The target is a GntR C-terminal domain-containing protein from Maribacter.

Target sequence: MVSLPEEIFQETYGKVKKLIVTKKLEPGQLITQHRLSHTLNIKDDTIPVVLLQLQEESLLVGNLQSGLTVRELCDREISEMFECRMALETMTVKLFTRNAPQSKIDDLRNLLVPFENGPQNAYVFHKIDRYFHEFIAKNCGNRRMYELFKNAKILAFMDLIGLVRPLKIIMQEHLNIVSAMHHRDEEMAIKAIQVHLKNTIKSHS

Starting nanobody, numbered sequentially along its chain: QLQLVESGGGLVQAGGSMRLSCAASRNISNFLVGWHRQAPGKQRELVAKILGTITYYADSVKGRFTISRDNTKNTVYLQMNSLKVEDTAVYYCAASDPFSSHTYWGQGTQVTVSS

This is the structural model for those sequences.
């Protein structure tokens, strides 16, 4: 078996993941190498490896023989995941607001600066959204909290549900969180992340 | 360039009510906006702040003061009820730009509560 260049793998992986995040491949939809080759108008033999990687990340379910499908979350699973997010991200936001040096708060603000006149591309903003939430958990000053965040598969959940609300509103919610952090206001930061998560679950109900 | 102008201060009897206004020269809907006050001989203290729909109040004013905003007028209000002599201070409006970490201050408005 000949190893494929990392660039080809990453390009194919990005294309398939974009189809999942943007719902061009719908929850429950059967995914095959033939279908992906046709849909993406690509011919490469990285597709099986990409599909197995996406299965390992919990975005696809099944196996290559019987077929892989985009993971479908029922209403109960969505509700349960938002409860996990509420518990974990309330605490990581609180701890980040308390513990993070000013430079880390500035890093979050600078992440949002390119979008101050409104985000234009949903997929680009989705990647910023993933990074924003993970950065807070990673840098909150509690390594155990970050491990719990990763083990709860919060990033995979975010990829599966995607962004379905107006980007300007989501952007404002992120700005509210950062503003509270800048002022070291733990209670306001907690309220800001809770409002953000509650608004997101409403859009999926 | 943001200018903040406070108004609505003056003399009021204890137990009375007063509404302060903070008018901004441009849109501040995404700013963290707060009311601070400074009594004679004391340090400036936060009274209330608003961020989107989220509000915070100092314990000394909770239940008596209400912060609100009208984004169509670029204005933030502080409704002060059940005023006490201890509320006597110069009240300042502050607005923080979420993209530059800069805080803009108004010139203040005097509130005097007489017994």
């Amino acid at each position: 078996m000949v190893s494929l260049p990392e660039e080809i793998f990453q390009e194919t992986y990005g294309k398939v993941k974009k189809l999942i995040v943007t719902k061009k491949l719908e929850p429950g939809q059967l995914i095959t190498q033939h279908r992906l080759s046709h849909t993406l108008n690509i011919k490469d033999d990285t597709i099986p490896v990409v599909l197995l990687q996406l299965q390992e990340e919990s975005l696809l379910v099944g196996n290559l023989q019987s077929g892989l499908t985009v993971r479908e979350l029922c209403d109960r699973e969505i509700s349960e995941m938002f409860e996990c997010r509420m518990a974990l991200e309330t605490m990581t936001v609180k701890l980040f607001t308390r513990n993070a040096p000013q430079s880390k708060i500035d890093d979050l603000r600078n992440l949002l600066v390119p979008f101050e006149n409104g985000p234009q591309n949903a997929y680009v903003f989705h990647k910023i959204d993933r990074y924003f939430h993970e950065f807070i958990a990673k840098n909150c000053g509690n390594r155990r909290m970050y491990e719990l965040f990763k083990n709860a598969k919060i990033l995979a959940f975010m990829d599966l549900i995607g962004l379905v609300r107006p980007l300007k509103i989501i952007m404002q919610e992120h700005l509210n969180i950062v503003s509270a952090m800048h002022h070291r206001d733990e209670e306001m930061a907690i309220k800001a992340i809770q409002v953000h998560l509650k608004n997101t679950i409403k859009s999926h109900s | 360039q943001l200018q903040l102008v406070e108004s609505g201060g003056g003399l009021v009897q204890a137990g009375g009510s007063m509404r302060l206004s903070c008018a901004a020269s441009r849109n501040i809907s995404n700013f963290l906006v707060g009311w601070h006050r400074q009594a004679p001989g004391k340090q400036r203290e936060l009274v209330a702040k608003i961020l989107g729909t989220i509000t915070y109040y100092a314990d000394s004013v909770k239940g008596r003061f209400t912060i609100s905003r009208d984004n169509t007028k670029n204005t933030v209000y502080l409704q002060m009820n059940s005023l006490k002599v201890e509320d006597t201070a110069v009240y300042y409006c502050a607005a923080s730009d979420p993209f530059s970490s800069h805080t803009y201050w108004g010139q203040g408005t005097q509130v005097t509560v007489s017994s």

All structures and binding outcomes described here are computed predictions rather than measurements.

## Candidate 1

Serine 101 is changed to threonine in CDR3 of the starting nanobody, which cannot be reliably placed on the target. The predicted effect on binding is strongly favorable, and this candidate becomes the parent, the design on which further replacements are made. Thr101 rests against target His182, and its extra methyl group may help settle this version of the loop.

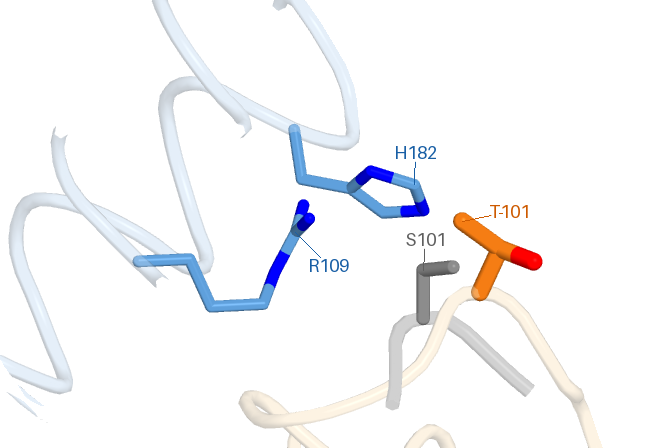
Serine 101 (gray) to threonine (orange), with target Arg109 and His182 in blue. In every panel, a dashed line is a polar contact in that particular model; the text goes by what most predictions agree on, which may be fewer bonds.

## Candidate 2

Proline 98 to histidine accompanies phenylalanine 99 to lysine. Pro98 grazes the target, while Phe99 lies on a largely nonpolar target patch including Leu112, Val113, Met171 and Leu175. Predicted affinity declines, and the parent stays. The binder shifts, Lys99 finds no stable partner, and Thr101 loses its packing. Trading an aromatic ring for a charge may be costly here, although His98 could share the blame.

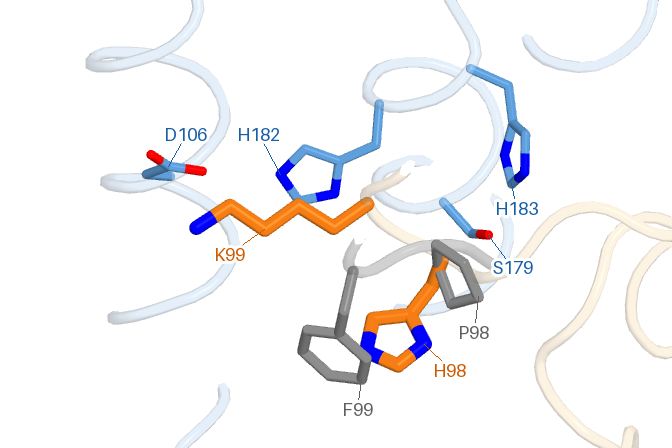
Proline 98 to histidine and phenylalanine 99 to lysine, with target Ser179, His182 and His183.

## Candidate 3

The replacements are tyrosine 56 to isoleucine, phenylalanine 99 to asparagine and threonine 101 back to serine. Tyr56, in CDR2, brushes target Met188, Phe99 covers its nonpolar patch, and Thr101 meets target His182. In modelled affinity the candidate comes out ahead, and it becomes the parent.

Ile56 packs against target Glu187, Met188 and Lys191, and Asn99 hydrogen-bonds to target Arg109. Target His183 gains packing from binder Ser96 and backbone hydrogen bonds with binder Asp97 and Ser100. Together these gains seem to outweigh the packing given up at positions 99 and 101.

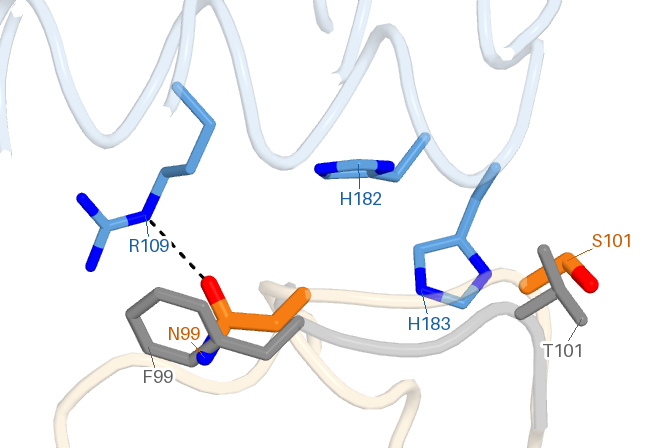
Phenylalanine 99 to asparagine and threonine 101 to serine, with target Arg109, His182 and His183.

## Candidate 4

This candidate combines lysine 49 to histidine, isoleucine 54 to glutamine and proline 98 to leucine. Lys49 forms a salt bridge with target Asp185, Ile54 lies against target Met188, Lys191, Ala192 and Val195, and Pro98 makes only light contact. The replacements render the binder far less potent in the prediction and are dropped. No reliable pose remains. Mostly uncharged histidine probably cannot sustain the salt bridge, though its effect is not isolated.

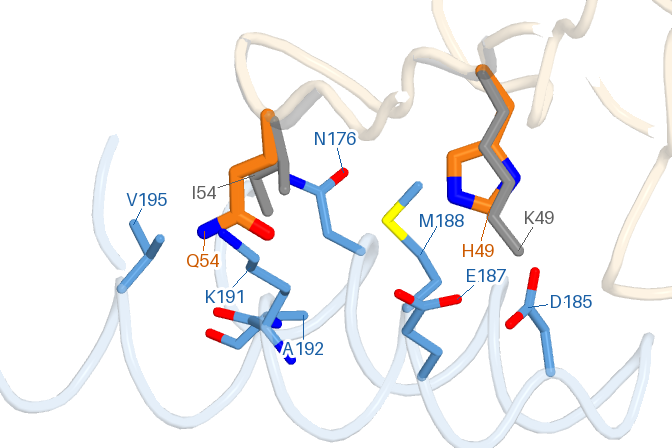
Lysine 49 to histidine and isoleucine 54 to glutamine, with target Asp185, Met188 and Val195.

## Candidate 5

Leucine 51 to phenylalanine joins asparagine 99 to serine and serine 100 to arginine. Leu51 contacts target Asn176 and Met188, while the other two hydrogen-bond to target Arg109 and His183, respectively. The computed effect on binding is strongly unfavorable, so the parent is kept. The complex cannot be modelled with confidence, possibly because the larger side chains crowd the interface.

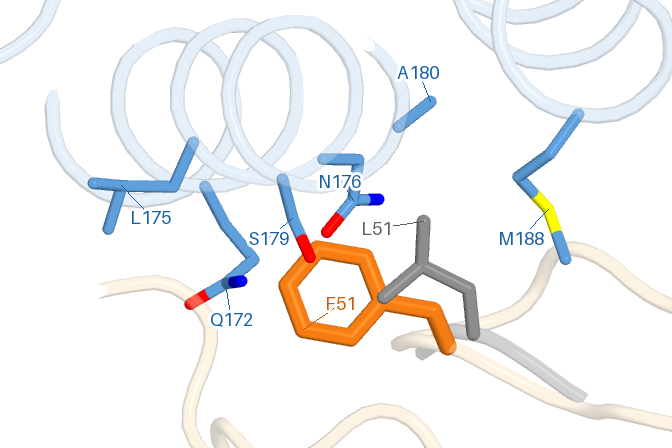
Leucine 51 to phenylalanine, with target Asn176, Ala180 and Met188.

## Candidate 6

The replacements are asparagine 30 to glutamine, isoleucine 56 to valine and proline 98 to threonine. Asn30, in CDR1, hydrogen-bonds to target Gln172, Ile56 packs around target Met188, and Pro98 skims target Ser179 and His182. Expected affinity declines, and none is retained. Val56 keeps the same partners and Thr98 meets target His183, but Gln30 loses the hydrogen bond. That loss, or repacking nearby, may be responsible.

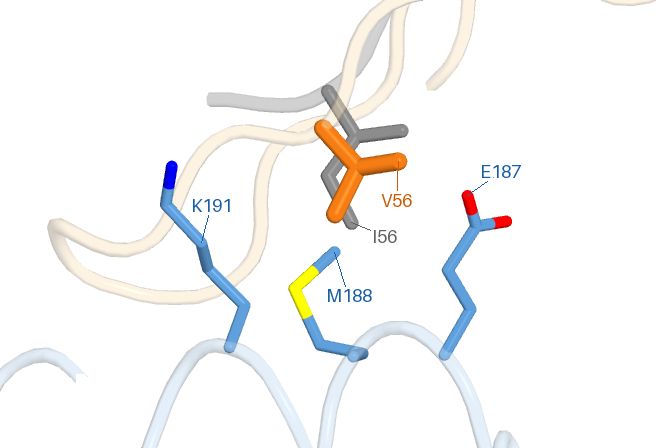
Isoleucine 56 to valine, with target Glu187, Met188 and Lys191.

## Candidate 7

Asparagine 30 to proline is combined with isoleucine 50 to tyrosine and serine 101 to phenylalanine. Asn30 bonds to target Gln172, whereas Ile50 and Ser101 scarcely reach the target. Predicted affinity comes out far behind that of the parent, which stays. Phe101 lies against target Arg109, Val178, Ser179 and His182, but the hydrogen bonds from binder positions 30 and 97 disappear. The added packing apparently does not compensate.

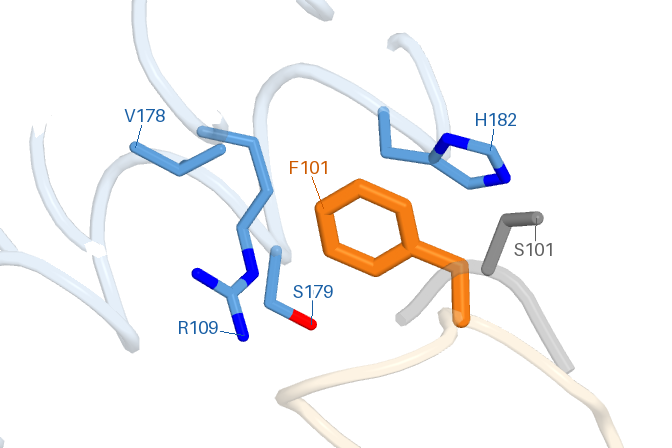
Serine 101 to phenylalanine, with target Arg109, Val178, Ser179 and His182.

## Candidate 8

This candidate carries glycine 52 to phenylalanine, threonine 55 to aspartate and aspartate 97 to phenylalanine. Gly52 has no stable contact, Thr55 grazes target Lys191, and Asp97 has a backbone hydrogen bond with target His183. The set renders the binder less potent in the model and is discarded. Phe52 reaches target Asn176 and Asp55 forms a salt bridge with target Lys191, but Phe97 loses the backbone bond. Disturbing CDR3 may outweigh the CDR2 gains.

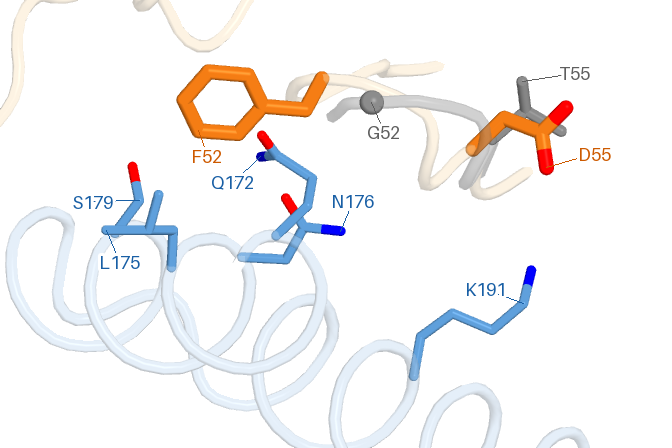
Glycine 52 to phenylalanine and threonine 55 to aspartate, with target Asn176 and Lys191.

## Candidate 9

Glycine 52 to leucine is paired with serine 96 to histidine. Gly52 lacks a steady partner, and Ser96 rests on target His183. The predicted effect on binding is favorable, making this the new parent.

Leu52 covers target Leu175, Asn176 and Ser179, while His96 both packs against and hydrogen-bonds to target His183. Binder Asn30 gains a backbone hydrogen bond with that histidine as Asp97 loses its own, and Lys49 adds a salt bridge to target Glu187. Both replacements plausibly fill unused space, but their contributions cannot be separated.

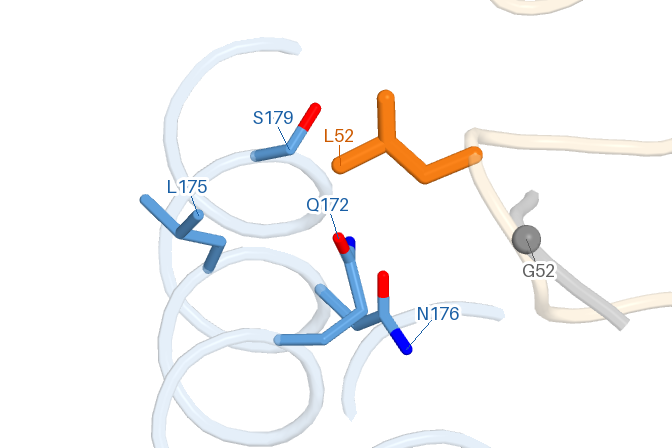
Glycine 52 to leucine, with target Leu175, Asn176 and Ser179.

## Candidate 10

Leucine 51 to asparagine alters a residue now seated among target Ser179, Ala180, His183 and Met188. Predicted affinity holds about steady, and the parent is kept. Asn51 still meets target Met188 and hydrogen-bonds to the backbone of target Asn176. A similarly sized polar residue can apparently trade some packing for a hydrogen bond.

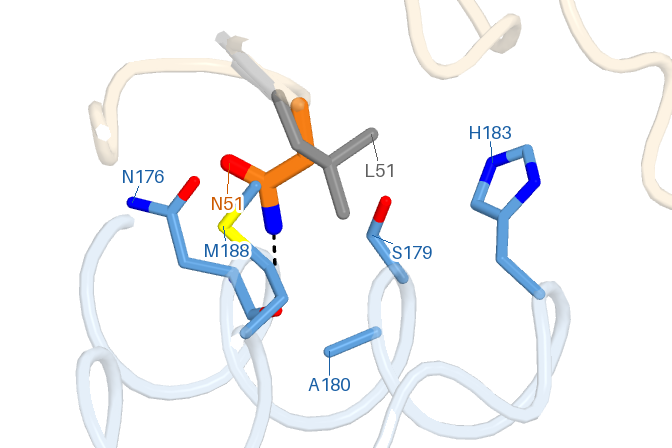
Leucine 51 to asparagine, with target Asn176 and Met188.

## Candidate 11

The replacements are leucine 32 to phenylalanine, lysine 49 to arginine and asparagine 99 to arginine. Leu32 touches target His183 and Asp185, Lys49 bridges target Asp185 and Glu187, and Asn99 now has no stable contact. Computed affinity comes out far behind, so the parent stands. No dependable pose emerges. Since Arg49 preserves the charge, bulk or geometry at position 32 or 49 is a plausible cause.

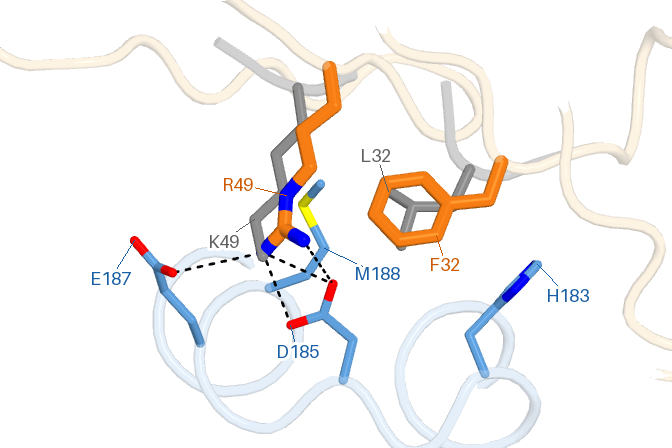
Leucine 32 to phenylalanine and lysine 49 to arginine, with target His183, Asp185 and Glu187.

## Candidate 12

Isoleucine 54 to asparagine accompanies aspartate 97 to asparagine. Ile54 contacts target Asn176, Met188, Lys191, Ala192 and Val195, while Asp97 brushes target His183. The pair leaves predicted potency essentially unchanged and is not adopted. Asn54 retains only target Lys191, and Asn97 has no steady partner. The contacts do not explain why the lost packing costs so little.

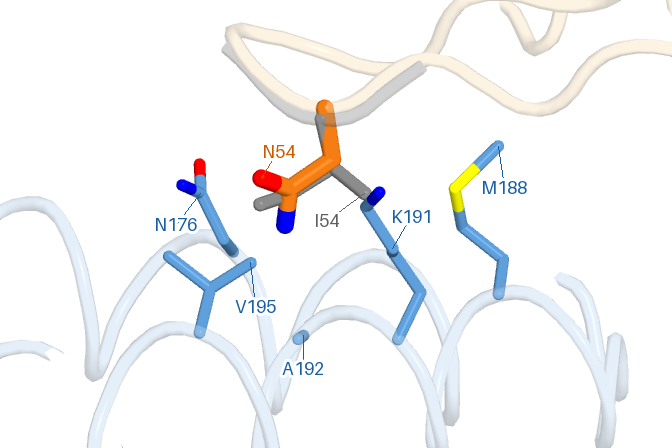
Isoleucine 54 to asparagine, with target Met188, Lys191 and Val195.

## Candidate 13

Leucine 51 to phenylalanine is paired with threonine 53 to alanine. Leu51 occupies its site beside target Ala180, and Thr53 touches target Gln172 and hydrogen-bonds to target Asn176. The modelled effect on binding is strongly unfavorable, and both are dropped. The binder's placement becomes uncertain. The ring may be too large, and alanine lacks the hydroxyl for hydrogen bonding, so either could contribute.

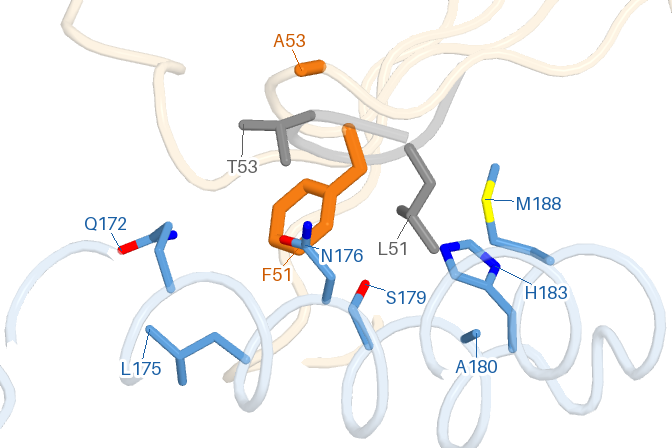
Leucine 51 to phenylalanine and threonine 53 to alanine, with target Gln172, Asn176 and Ala180.

## Candidate 14

Leucine 51 to lysine alone changes the side chain lying against target Ser179, Ala180, His183 and Met188. Predicted affinity declines sharply, and the parent remains. There is no trustworthy pose to inspect, but the tolerance of asparagine suggests that length or buried charge, more than polarity, is the difficulty.

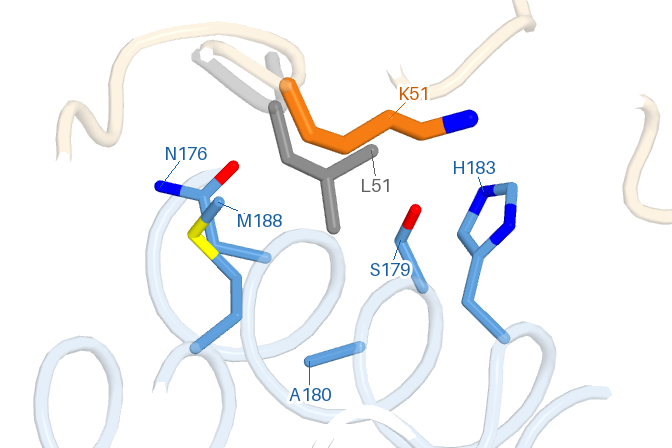
Leucine 51 to lysine, with target Ser179, Ala180, His183 and Met188.

## Candidate 15

This candidate combines serine 29 to alanine, asparagine 30 to aspartate and histidine 96 to threonine. Ser29 has no stable contact, while Asn30 and His96 both hydrogen-bond to target His183. Expected affinity comes out behind, and the set is discarded. Ala29 remains unengaged, and Asp30 and Thr96 merely graze that histidine, so the lost bonds are the likely cause.

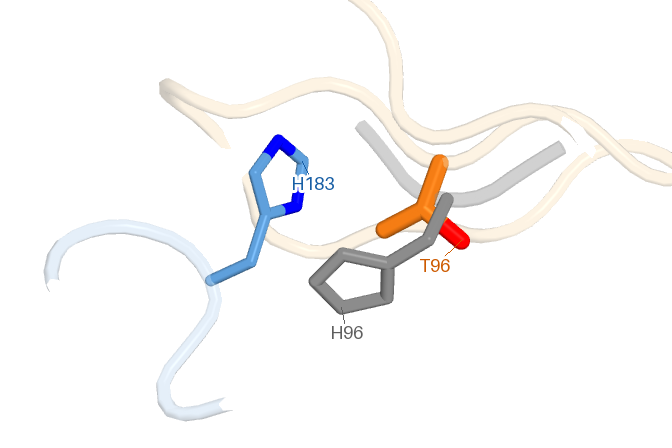
Histidine 96 to threonine, with target His183.

## Candidate 16

Phenylalanine 31 to serine removes a CDR1 ring that only skims target His183. The binder is predicted to be neither more nor less potent, and the parent stays. Ser31 makes the same faint contact, suggesting that the ring contributes little.

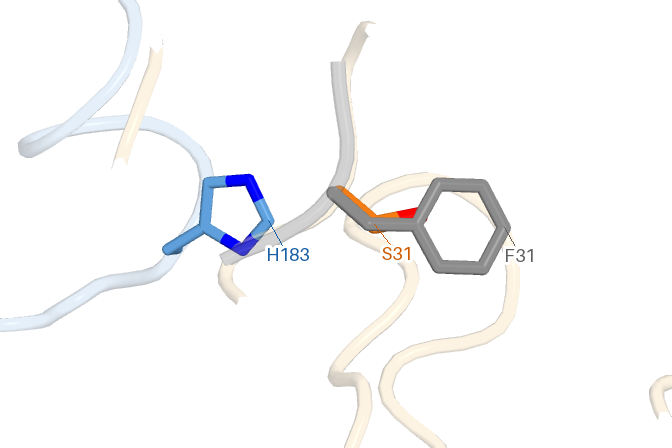
Phenylalanine 31 to serine, with target His183.

## Candidate 17

Asparagine 99 to arginine changes a CDR3 residue without a steady target partner. The computed effect on binding is neutral, and the parent is kept. Arg99 is likewise unengaged, which points to position 32 or 49 as the source of the decline in candidate 11.

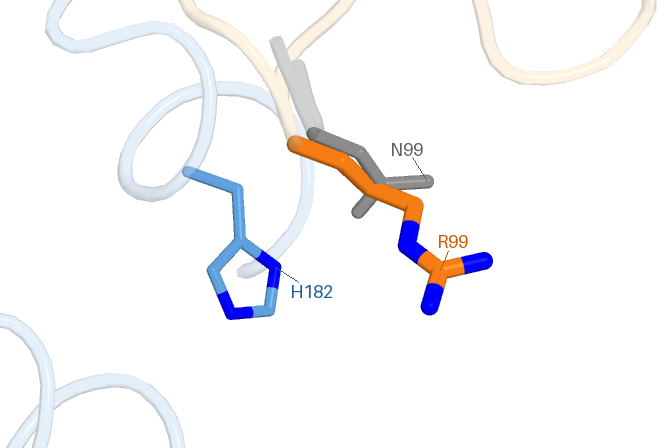
Asparagine 99 to arginine, with target His182.

## The preferred design and its interface

Candidate 9 ranks best overall, with predicted binding far above that of the start. It carries glycine 52 to leucine, tyrosine 56 to isoleucine, serine 96 to histidine and phenylalanine 99 to asparagine, and its interface is modelled with confidence.

Final sequence: QLQLVESGGGLVQAGGSMRLSCAASRNISNFLVGWHRQAPGKQRELVAKILLTITIYADSVKGRFTISRDNTKNTVYLQMNSLKVEDTAVYYCAAHDPNSSHTYWGQGTQVTVSS

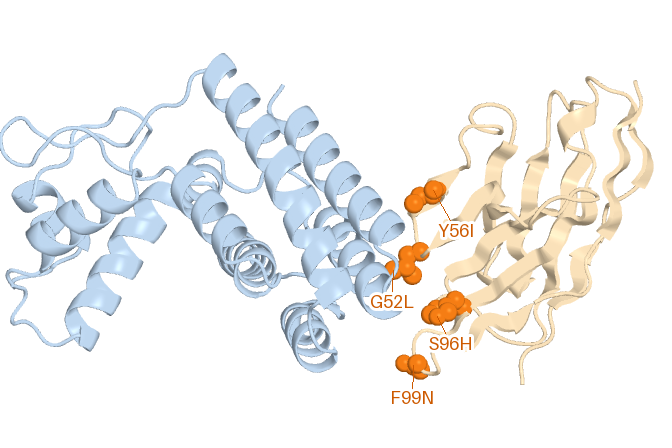
The final complex, with the target pale blue, the binder pale orange and side chains differing from the start as orange spheres.

The predictions favor a binder that surrounds target His183 and lays CDR2 across the helical surface around target Asn176 and Met188. Binder Asn30 and His96 supply hydrogen bonds to the histidine, with Leu32 and Pro98 packing alongside. In CDR2, the preferred arrangement has Lys49 facing target Asp185 and Glu187, a medium-sized uncharged residue at 51, aliphatic side chains at 52 and 56, and a hydrogen-bonding threonine at 53. Apart from position 51, these preferences rest on combined replacements.

Binder positions 31 and 99 appear permissive in this pose, and 54 accepts asparagine, at least alongside Asn97. The predictions argue against lysine at 51, and against combinations that put phenylalanine there, alter Lys49, enlarge Leu32 or strip hydrogen bonds from target His183 without replacing them.